# Replacements in a nanobody designed against a BolA family protein

The target is a transcriptional regulator of the BolA protein family from Gammaproteobacteria.

Target sequence: MSNSRVERIQATINTALQPDFLDIIDDSQAHAGDPGAQNGAGHYVVSIVSKQFVGCSMVQRHRLVYDALASFMPTEIHALRIKALTPDEKALKA

Starting nanobody, numbered sequentially rather than by an antibody scheme: EVQLVESGGGVVQPGRSLRLSCAASGFTLDDSFMHWVRQAPGKGLEWIGNILGPKFRAYNPSLKSLVTISRDDSTNTLYLQMNSLRAEDTAIYYCARVNNPASIRFGARAEYDSWGKGTLVTVSS

Folding the sequences together gives this model.
């Protein structure tokens, strides 16, 4: 079965957090010169909008994402940046 | 205001164990993404592991069998337990905080917004 790492991360987040919006950028190759993005490094930027973040502090939102992706770390995800918003917060930034 | 003070370093024989402490003030450890990093003489920064909230921990795979990160919220103190120490573990050890929700990248010093001054561990017979 073809299961790219990005596809597996998407499926895991979709199951755990049921996002209204999810975008995953594999930034590993584009930043080969960065200290954390050297050859073979799994560097991902996750932008997620979910109703499950309503009432959650930023720490609580990040815990939900890290808990969901714990099995990927650190061997598949070596660096992770998270943008975690509620639907209302996303609408205000538009 | 925000302060991180590492302690517990010193000279230790190979094969021994050592527990480092990081006393935090000005913020609560359980609300923060906390990391241990080290820098050996003449080398770049090496990430050891991190801790977030009650259950998330991740470790550098090359060190995973040798280290454990824990936290005591009643004393606001972060710990690094190191076992089976080797000469290559000689380094200055730092605890570091990420204030924003960004994760650590291996070797990426710019990810941390607060650092301790470090504690030197020398592994020597």
């Amino acid at each position: 079965m073809s299961n790219s790492r990005v596809e597996r991360i998407q499926a895991t987040i979709n199951t755990a957090l049921q996002p209204d919006f999810l975008d995953i950028i594999d930034d590993s190759q584009a930043h080969a010169g960065d200290p954390g993005a050297q050859n073979g490094a799994g560097h991902y930027v996750v932008s997620i909008v979910s109703k499950q973040f309503v009432g959650c502090s930023m720490v609580q939102r990040h815990r939900l994402v890290y808990d969901a992706l714990a099995s990927f770390m650190p061997t598949e995800i070596h660096a992770l940046r998270i943008k975690a918003l509620t639907p209302d917060e996303k609408a205000l930034k538009a | 205001e925000v302060q991180l003070v590492e302690s517990g370093g010193g000279v230790v024989q190979p094969g021994r164990s050592l527990r480092l402490s990081c006393a935090a003030s000005g913020f609560t450890l359980d609300d923060s993404f906390m990391h241990w990093v080290r820098q050996a003489p003449g080398k770049g920064l090496e990430w050891i592991g991190n801790i977030l909230g009650p259950k998330f921990r991740a470790y550098n795979p090359s060190l995973k069998s040798l280290v454990t990160i824990s936290r005591d919220d009643s004393t606001n103190t972060l710990y690094l337990q190191m076992n089976s120490l080797r000469a290559e573990d000689t380094a200055i050890y730092y605890c570091a905080r990420v204030n924003n929700p960004a994760s650590i990248r291996f070797g990426a010093r710019a990810e941390y917004d607060s650092w301790g001054k470090g504690t030197l561990v020398t592994v020597s017979s």

All structures and effects on binding described here are computed predictions, not measurements.

## D31M

Asp31, in the nanobody's CDR1, only grazes Val59 of the target. The short version for its replacement by methionine: likely no change in binding.

Met31 lies more fully against Val59, but nanobody Pro54 loses contact with target Arg63, and the two effects may cancel. The starting design remains the parent, the best design so far and the basis for the next variant.

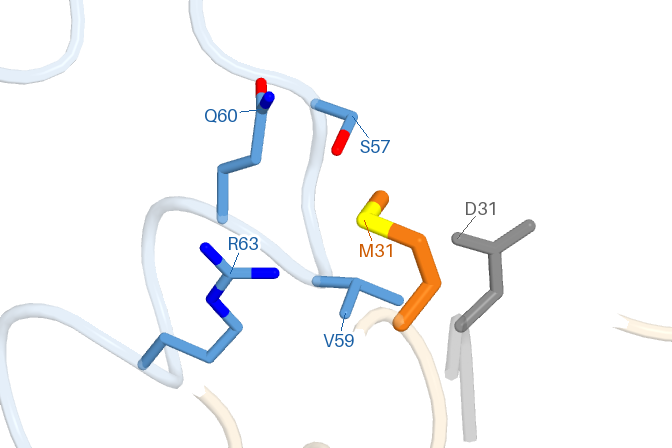
D31M near target Val59, Gln60 and Arg63, with the old side chain in gray, the new one in orange and target residues in blue. The close-ups each come from a single predicted structure, whose polar contacts are dashed; some don't hold up in repeat predictions, and the text doesn't count them.

## L52V and S103V

Leu52 in CDR2 rests against the target's helical residues Arg63 and Tyr66, while Ser103 in CDR3 brushes target Tyr66, Leu80 and Arg81. The reading on replacing both with valine: probably a loss in affinity.

The variant cannot be placed reliably on the target. Valine may be too short at position 52 or awkwardly branched at 103, but the effects cannot be separated. Neither replacement is kept.

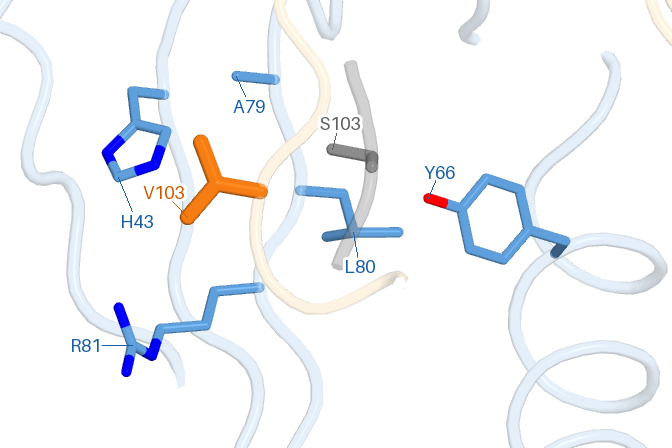
S103V, one of the paired replacements, with target Tyr66, Leu80 and Arg81.

## F56W

Phe56 in CDR2 covers a patch formed by target Tyr66, Ala70 and Met73. Against the parent, F56W is predicted to leave the nanobody a poorer binder.

No dependable binding geometry emerges. Both side chains are aromatic, so the larger size or different shape of the indole is a plausible cause. Phe56 stays.

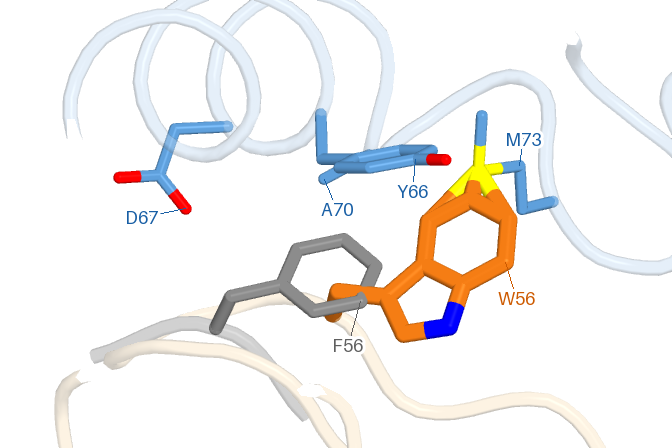
F56W beside target Tyr66, Asp67, Ala70 and Met73.

## F106P

Phe106 in CDR3 lies against target Pro74 and His78. Engineered into the parent, F106P is expected to loosen binding.

The variant's position on the target is uncertain. Proline removes the aromatic ring and restricts the backbone, and either change could spoil the fit. The parent is retained.

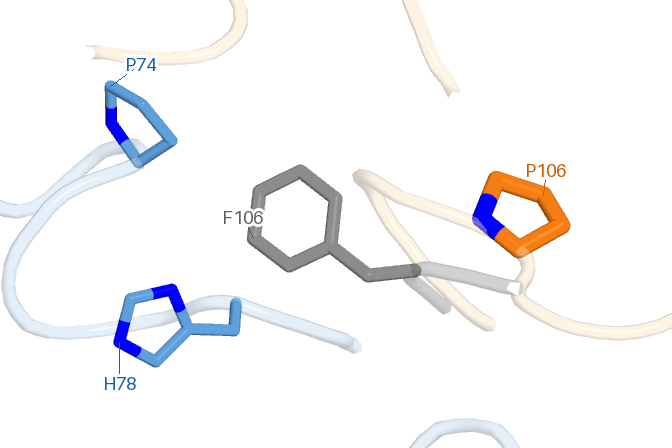
F106P laid onto the parent's pose, with target Pro74 and His78.

## Y59W and P101L

Tyr59 in CDR2 has only marginal contact with target Pro74, as does Pro101 in CDR3 with target His62 and Tyr66. The computed affinity of the variant carrying Y59W and P101L, set against the parent, comes out ahead.

Trp59 still only skims Pro74. Leu101, however, settles against target Val59 and His62, and its backbone forms a hydrogen bond to Tyr66. Leucine offers more hydrophobic reach and a freer backbone than proline, which may suit this helix face, although no variant separates its contribution from that of Trp59. Both replacements enter the new parent.

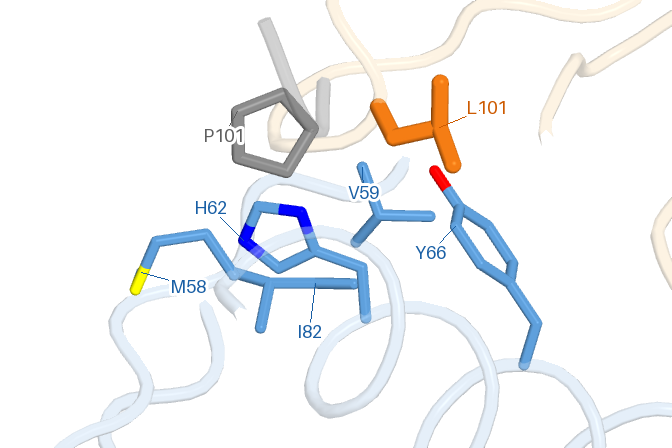
P101L, one of the paired replacements, with target Val59, His62 and Tyr66.

## F106S

In this parent, Phe106 contacts target Met73, Pro74 and His78, and its backbone is hydrogen bonded to His78. The short version for F106S: likely much worse binding.

The prediction yields no trustworthy arrangement of the complex. Serine can in principle make the same backbone bonds, which suggests that the large nonpolar side chain itself matters. Phe106 is kept.

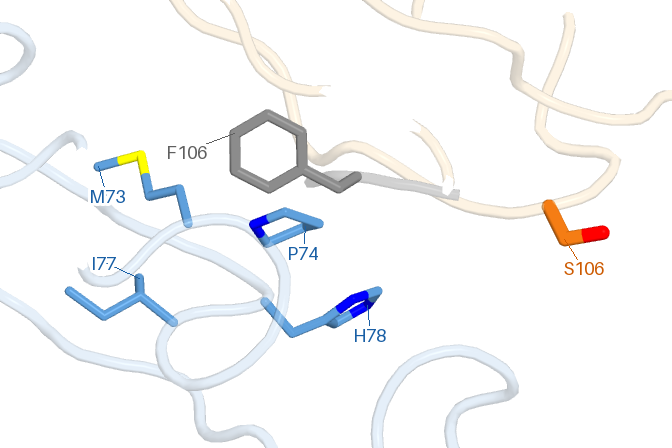
F106S laid onto the parent's pose, with target Met73, Pro74, Ile77 and His78.

## S103H

Ser103 in CDR3 sits at the edge of contact with target Tyr66, Leu80 and Arg81. The reading on S103H: probably a gain in affinity.

His103 lies against Arg81 on the target's strand, where a flat imidazole ring presumably supplies surface that serine lacks. The predicted gain comes even though nanobody Pro54 parts from target Arg63 and nanobody Arg105 loses a salt bridge to target Asp34. This variant becomes the parent.

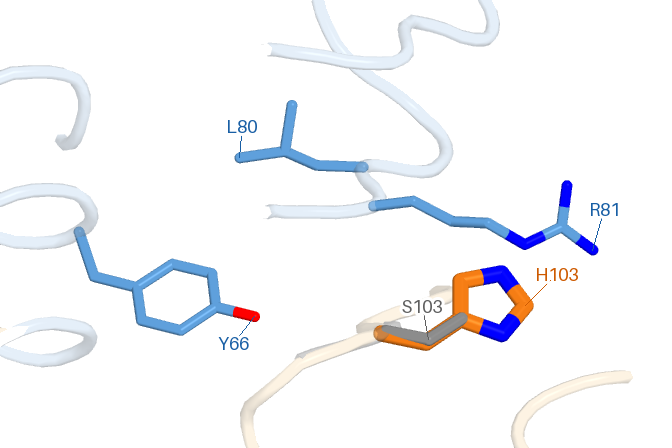
S103H beside target Tyr66, Leu80 and Arg81.

## F106P in the His103 parent

Phe106 still meets target Met73, Pro74 and His78, and shares a main-chain hydrogen bond with His78. Against this parent, F106P is predicted to leave the nanobody a far poorer binder.

Again no reliable placement results. The replacements at nearby positions 101 and 103 apparently cannot make up for a missing ring and a constrained backbone at 106. The parent is unchanged.

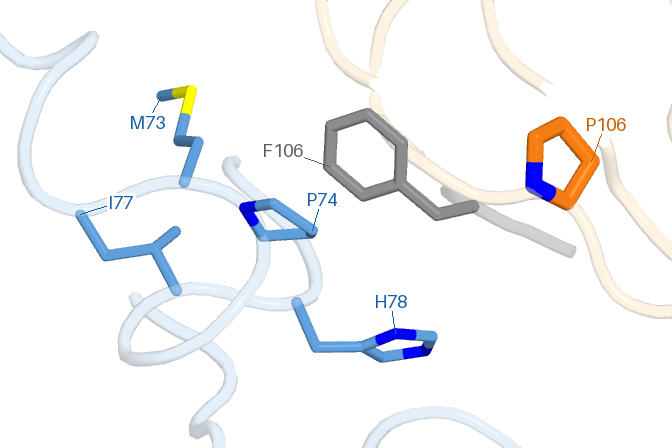
F106P with target Met73, Pro74, Ile77 and His78.

## F33Y

Phe33 in CDR1 leans on target Tyr66, and tyrosine adds only a hydroxyl to its ring. Engineered into the parent, F33Y is expected to loosen binding greatly.

The modelled complex is too uncertain to show why. The hydroxyl may lack room, or may be buried without a hydrogen-bond partner, so that even a conservative replacement is costly. Phe33 stays.

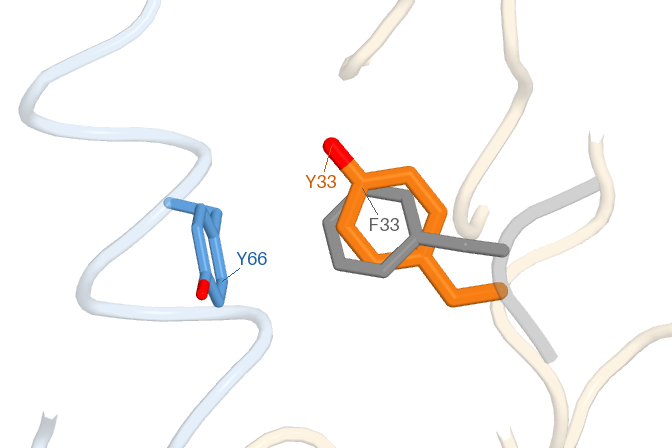
F33Y beside target Tyr66.

## D30R and F106N

Asp30 in CDR1 engages target Arg63 through a salt bridge and a backbone hydrogen bond, while Phe106 occupies its site at target Met73, Pro74 and His78. With D30R and F106N together, predicted affinity comes out far behind the parent's.

No binding mode can be assigned with confidence. Arg30 would face a like charge, and Asn106 would put a small polar group in place of a ring. The other variants at 106 suggest that F106N could suffice for the loss, so the cost of D30R is unknown. Neither is carried forward.

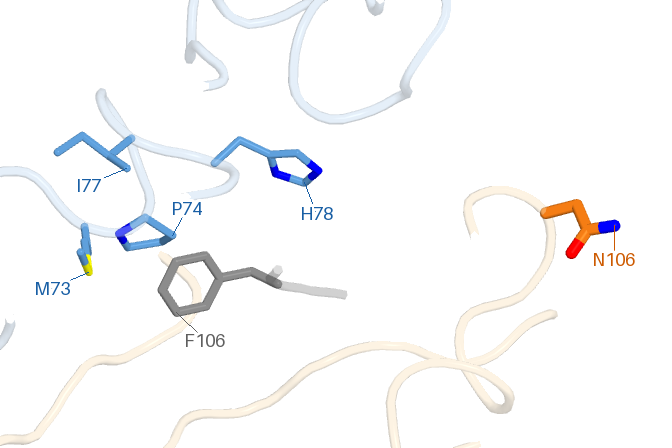
F106N laid onto the parent's pose, with target Met73, Pro74, Ile77 and His78.

## A102D

Ala102 in CDR3 forms a main-chain hydrogen bond with Ile82 of the target's strand. The short version for A102D: likely much worse binding.

The variant finds no well-defined position. Where two backbones approach this closely, a carboxylate may be crowded and stripped of water without a compensating partner. Ala102 is retained.

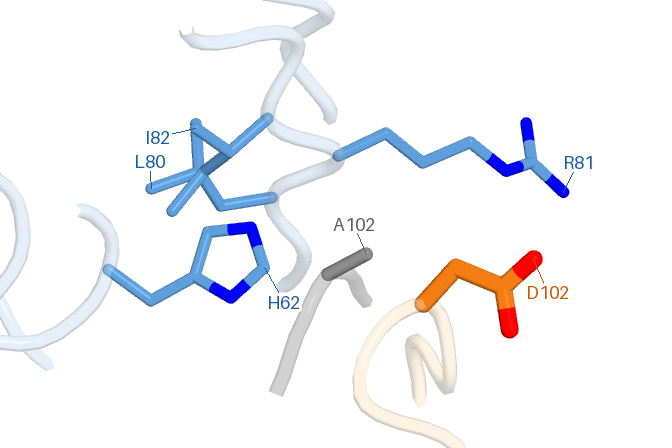
A102D laid onto the parent's pose, with target His62, Leu80, Arg81 and Ile82.

## F106A

This replacement trims nanobody Phe106 to a methyl group, removing the ring that lies by target Met73, Pro74 and His78. The reading on F106A: probably a large loss in affinity.

The bound geometry is again unresolved. Alanine is neither polar like serine nor constrained like proline, so loss of the ring is the simplest explanation common to the variants at this position. The parent stands.

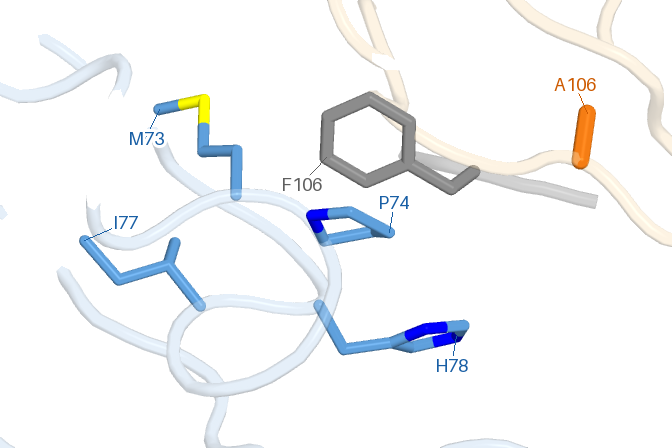
F106A laid onto the parent's pose, with target Met73, Pro74, Ile77 and His78.

## H103W and R105H

In CDR3, His103 rests on target Arg81 and Arg105 on target Ala79. Against the parent, H103W with R105H is predicted to leave the nanobody a far poorer binder.

Trp103 makes only glancing contact with target Ala79 and Leu80, while His105 meets target His78. Framework Pro61 gains contact with target Pro74, but nanobody Ala102 loses its main-chain bond to target Ile82, and nanobody Ile104 comes away from target Leu80. The loop appears to be displaced from the strand, perhaps by the bulky indole, though either replacement could be responsible. Neither is kept.

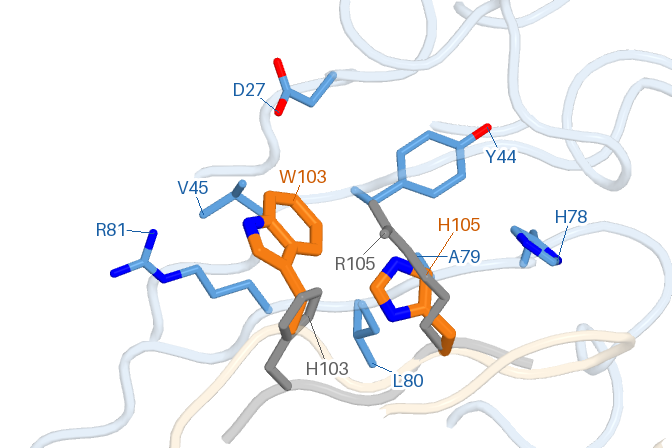
H103W and R105H with target His78, Ala79, Leu80 and Arg81.

## R109D

Arg109 in CDR3 forms a salt bridge with target Asp34, and aspartate reverses its charge. Engineered into the parent, R109D is expected to tighten binding greatly.

Asp109 gives up the salt bridge and forms a hydrogen bond to target His78. Nanobody Phe106 shifts its packing from His78 to target Tyr66, framework Pro61 meets target Pro74, and nanobody Ile104 loses its packing against target Leu80. The short acidic side chain may let the loop seat more favorably, a benefit that seems to outweigh the lost ion pair. This variant becomes the parent.

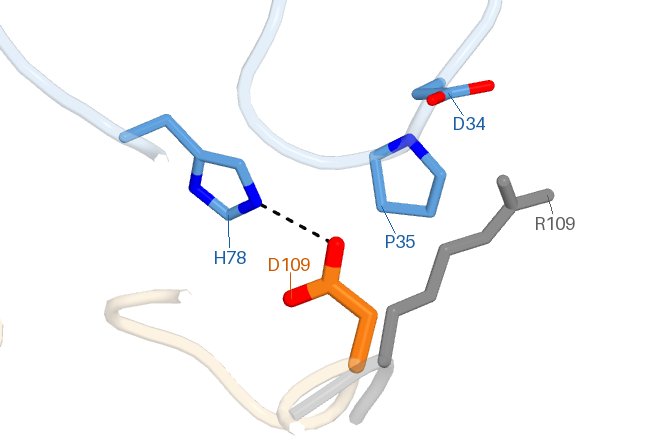
R109D with target Asp34, Pro35 and His78.

## G107M

Gly107 in CDR3 lies just within reach of target His78. The computed affinity of the G107M variant, set against the parent, comes out far behind.

Met107 merely brushes target Gly36 and Asn39. Nanobody Arg105 gains a hydrogen bond to target His31, but Phe106 moves from target Tyr66 back to His78, and nanobody Asp109 approaches the like charge of target Asp34. Glycine may permit a loop shape that methionine disturbs. Gly107 stays.

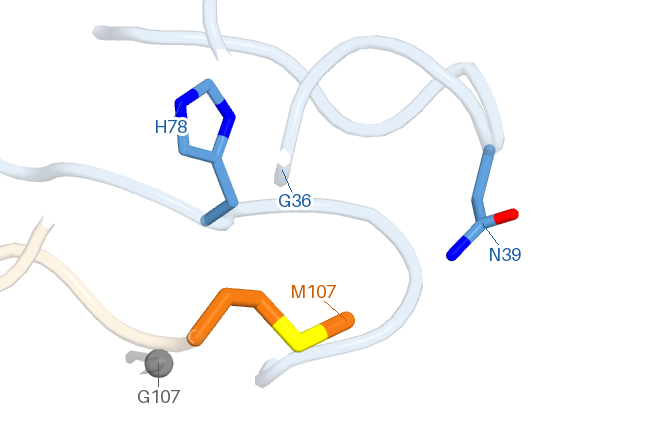
G107M with target Gly36, Asn39 and His78.

## H103G

This replacement removes the side chain of nanobody His103, which lies against target Arg81. The short version for H103G: likely much worse binding.

Gly103 only grazes target Tyr66, Leu80 and Arg81, much as serine does, and nanobody Phe106 loses contact with Tyr66. The missing ring probably accounts for part of the loss, and added flexibility may contribute. His103 is retained.

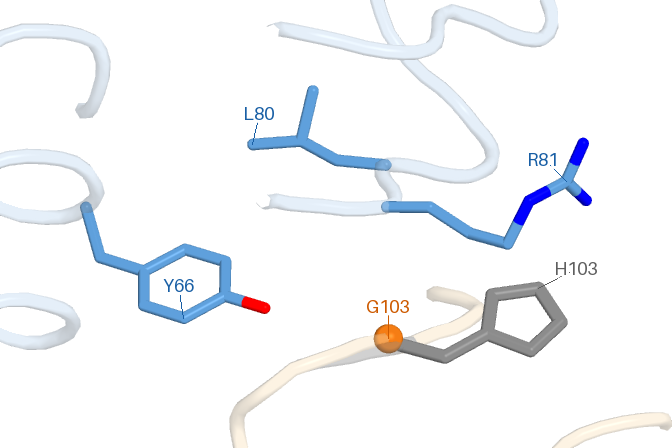
H103G beside target Tyr66, Leu80 and Arg81.

## The resulting design

The best design overall carries Y59W, P101L, S103H and R109D, and is predicted to bind far better than the starting nanobody.

Final sequence: EVQLVESGGGVVQPGRSLRLSCAASGFTLDDSFMHWVRQAPGKGLEWIGNILGPKFRAWNPSLKSLVTISRDDSTNTLYLQMNSLRAEDTAIYYCARVNNLAHIRFGADAEYDSWGKGTLVTVSS

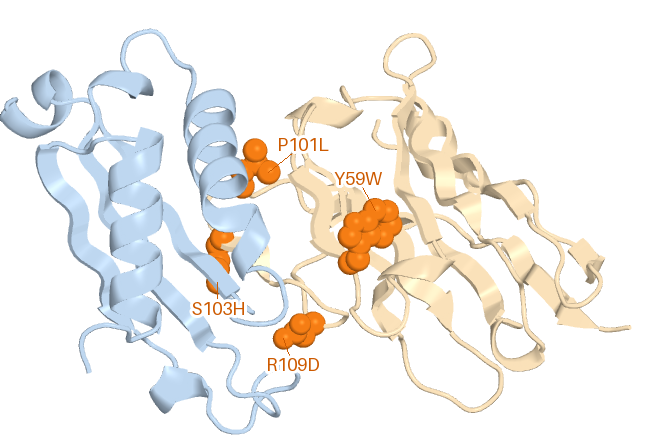
The whole final complex, with the target in pale blue, the nanobody in pale orange and the side chains that differ from the start as orange spheres.

## What this target wants from a binder

The predictions favor nonpolar coverage of the target helix around Tyr66, supplied by nanobody Phe33, Leu52, Phe56, Ile104 and Phe106. Leu101, adopted together with Trp59, extends that coverage to target Val59 and His62. Around this patch, nanobody Asp30 pairs with target Arg63, and framework Trp47 and Pro61 meet target Pro74.

They also favor a CDR3 that runs along the target's strand, with main-chain hydrogen bonds from nanobody Ala102, Ile104 and Phe106 to target Ile82, Leu80 and His78, respectively. The preferred loop has a small, uncharged residue at 102, histidine at 103 against target Arg81, phenylalanine at 106, glycine at 107, and aspartate at 109 bonded to target His78.

The predictions disfavor removing the ring at nanobody position 103 or 106, placing aspartate at 102 or methionine at 107, and enlarging Phe33 to tyrosine or Phe56 to tryptophan. They favor side chains that fit closely while leaving CDR3 paired with the target's backbone, even at the cost of a salt bridge to target Asp34.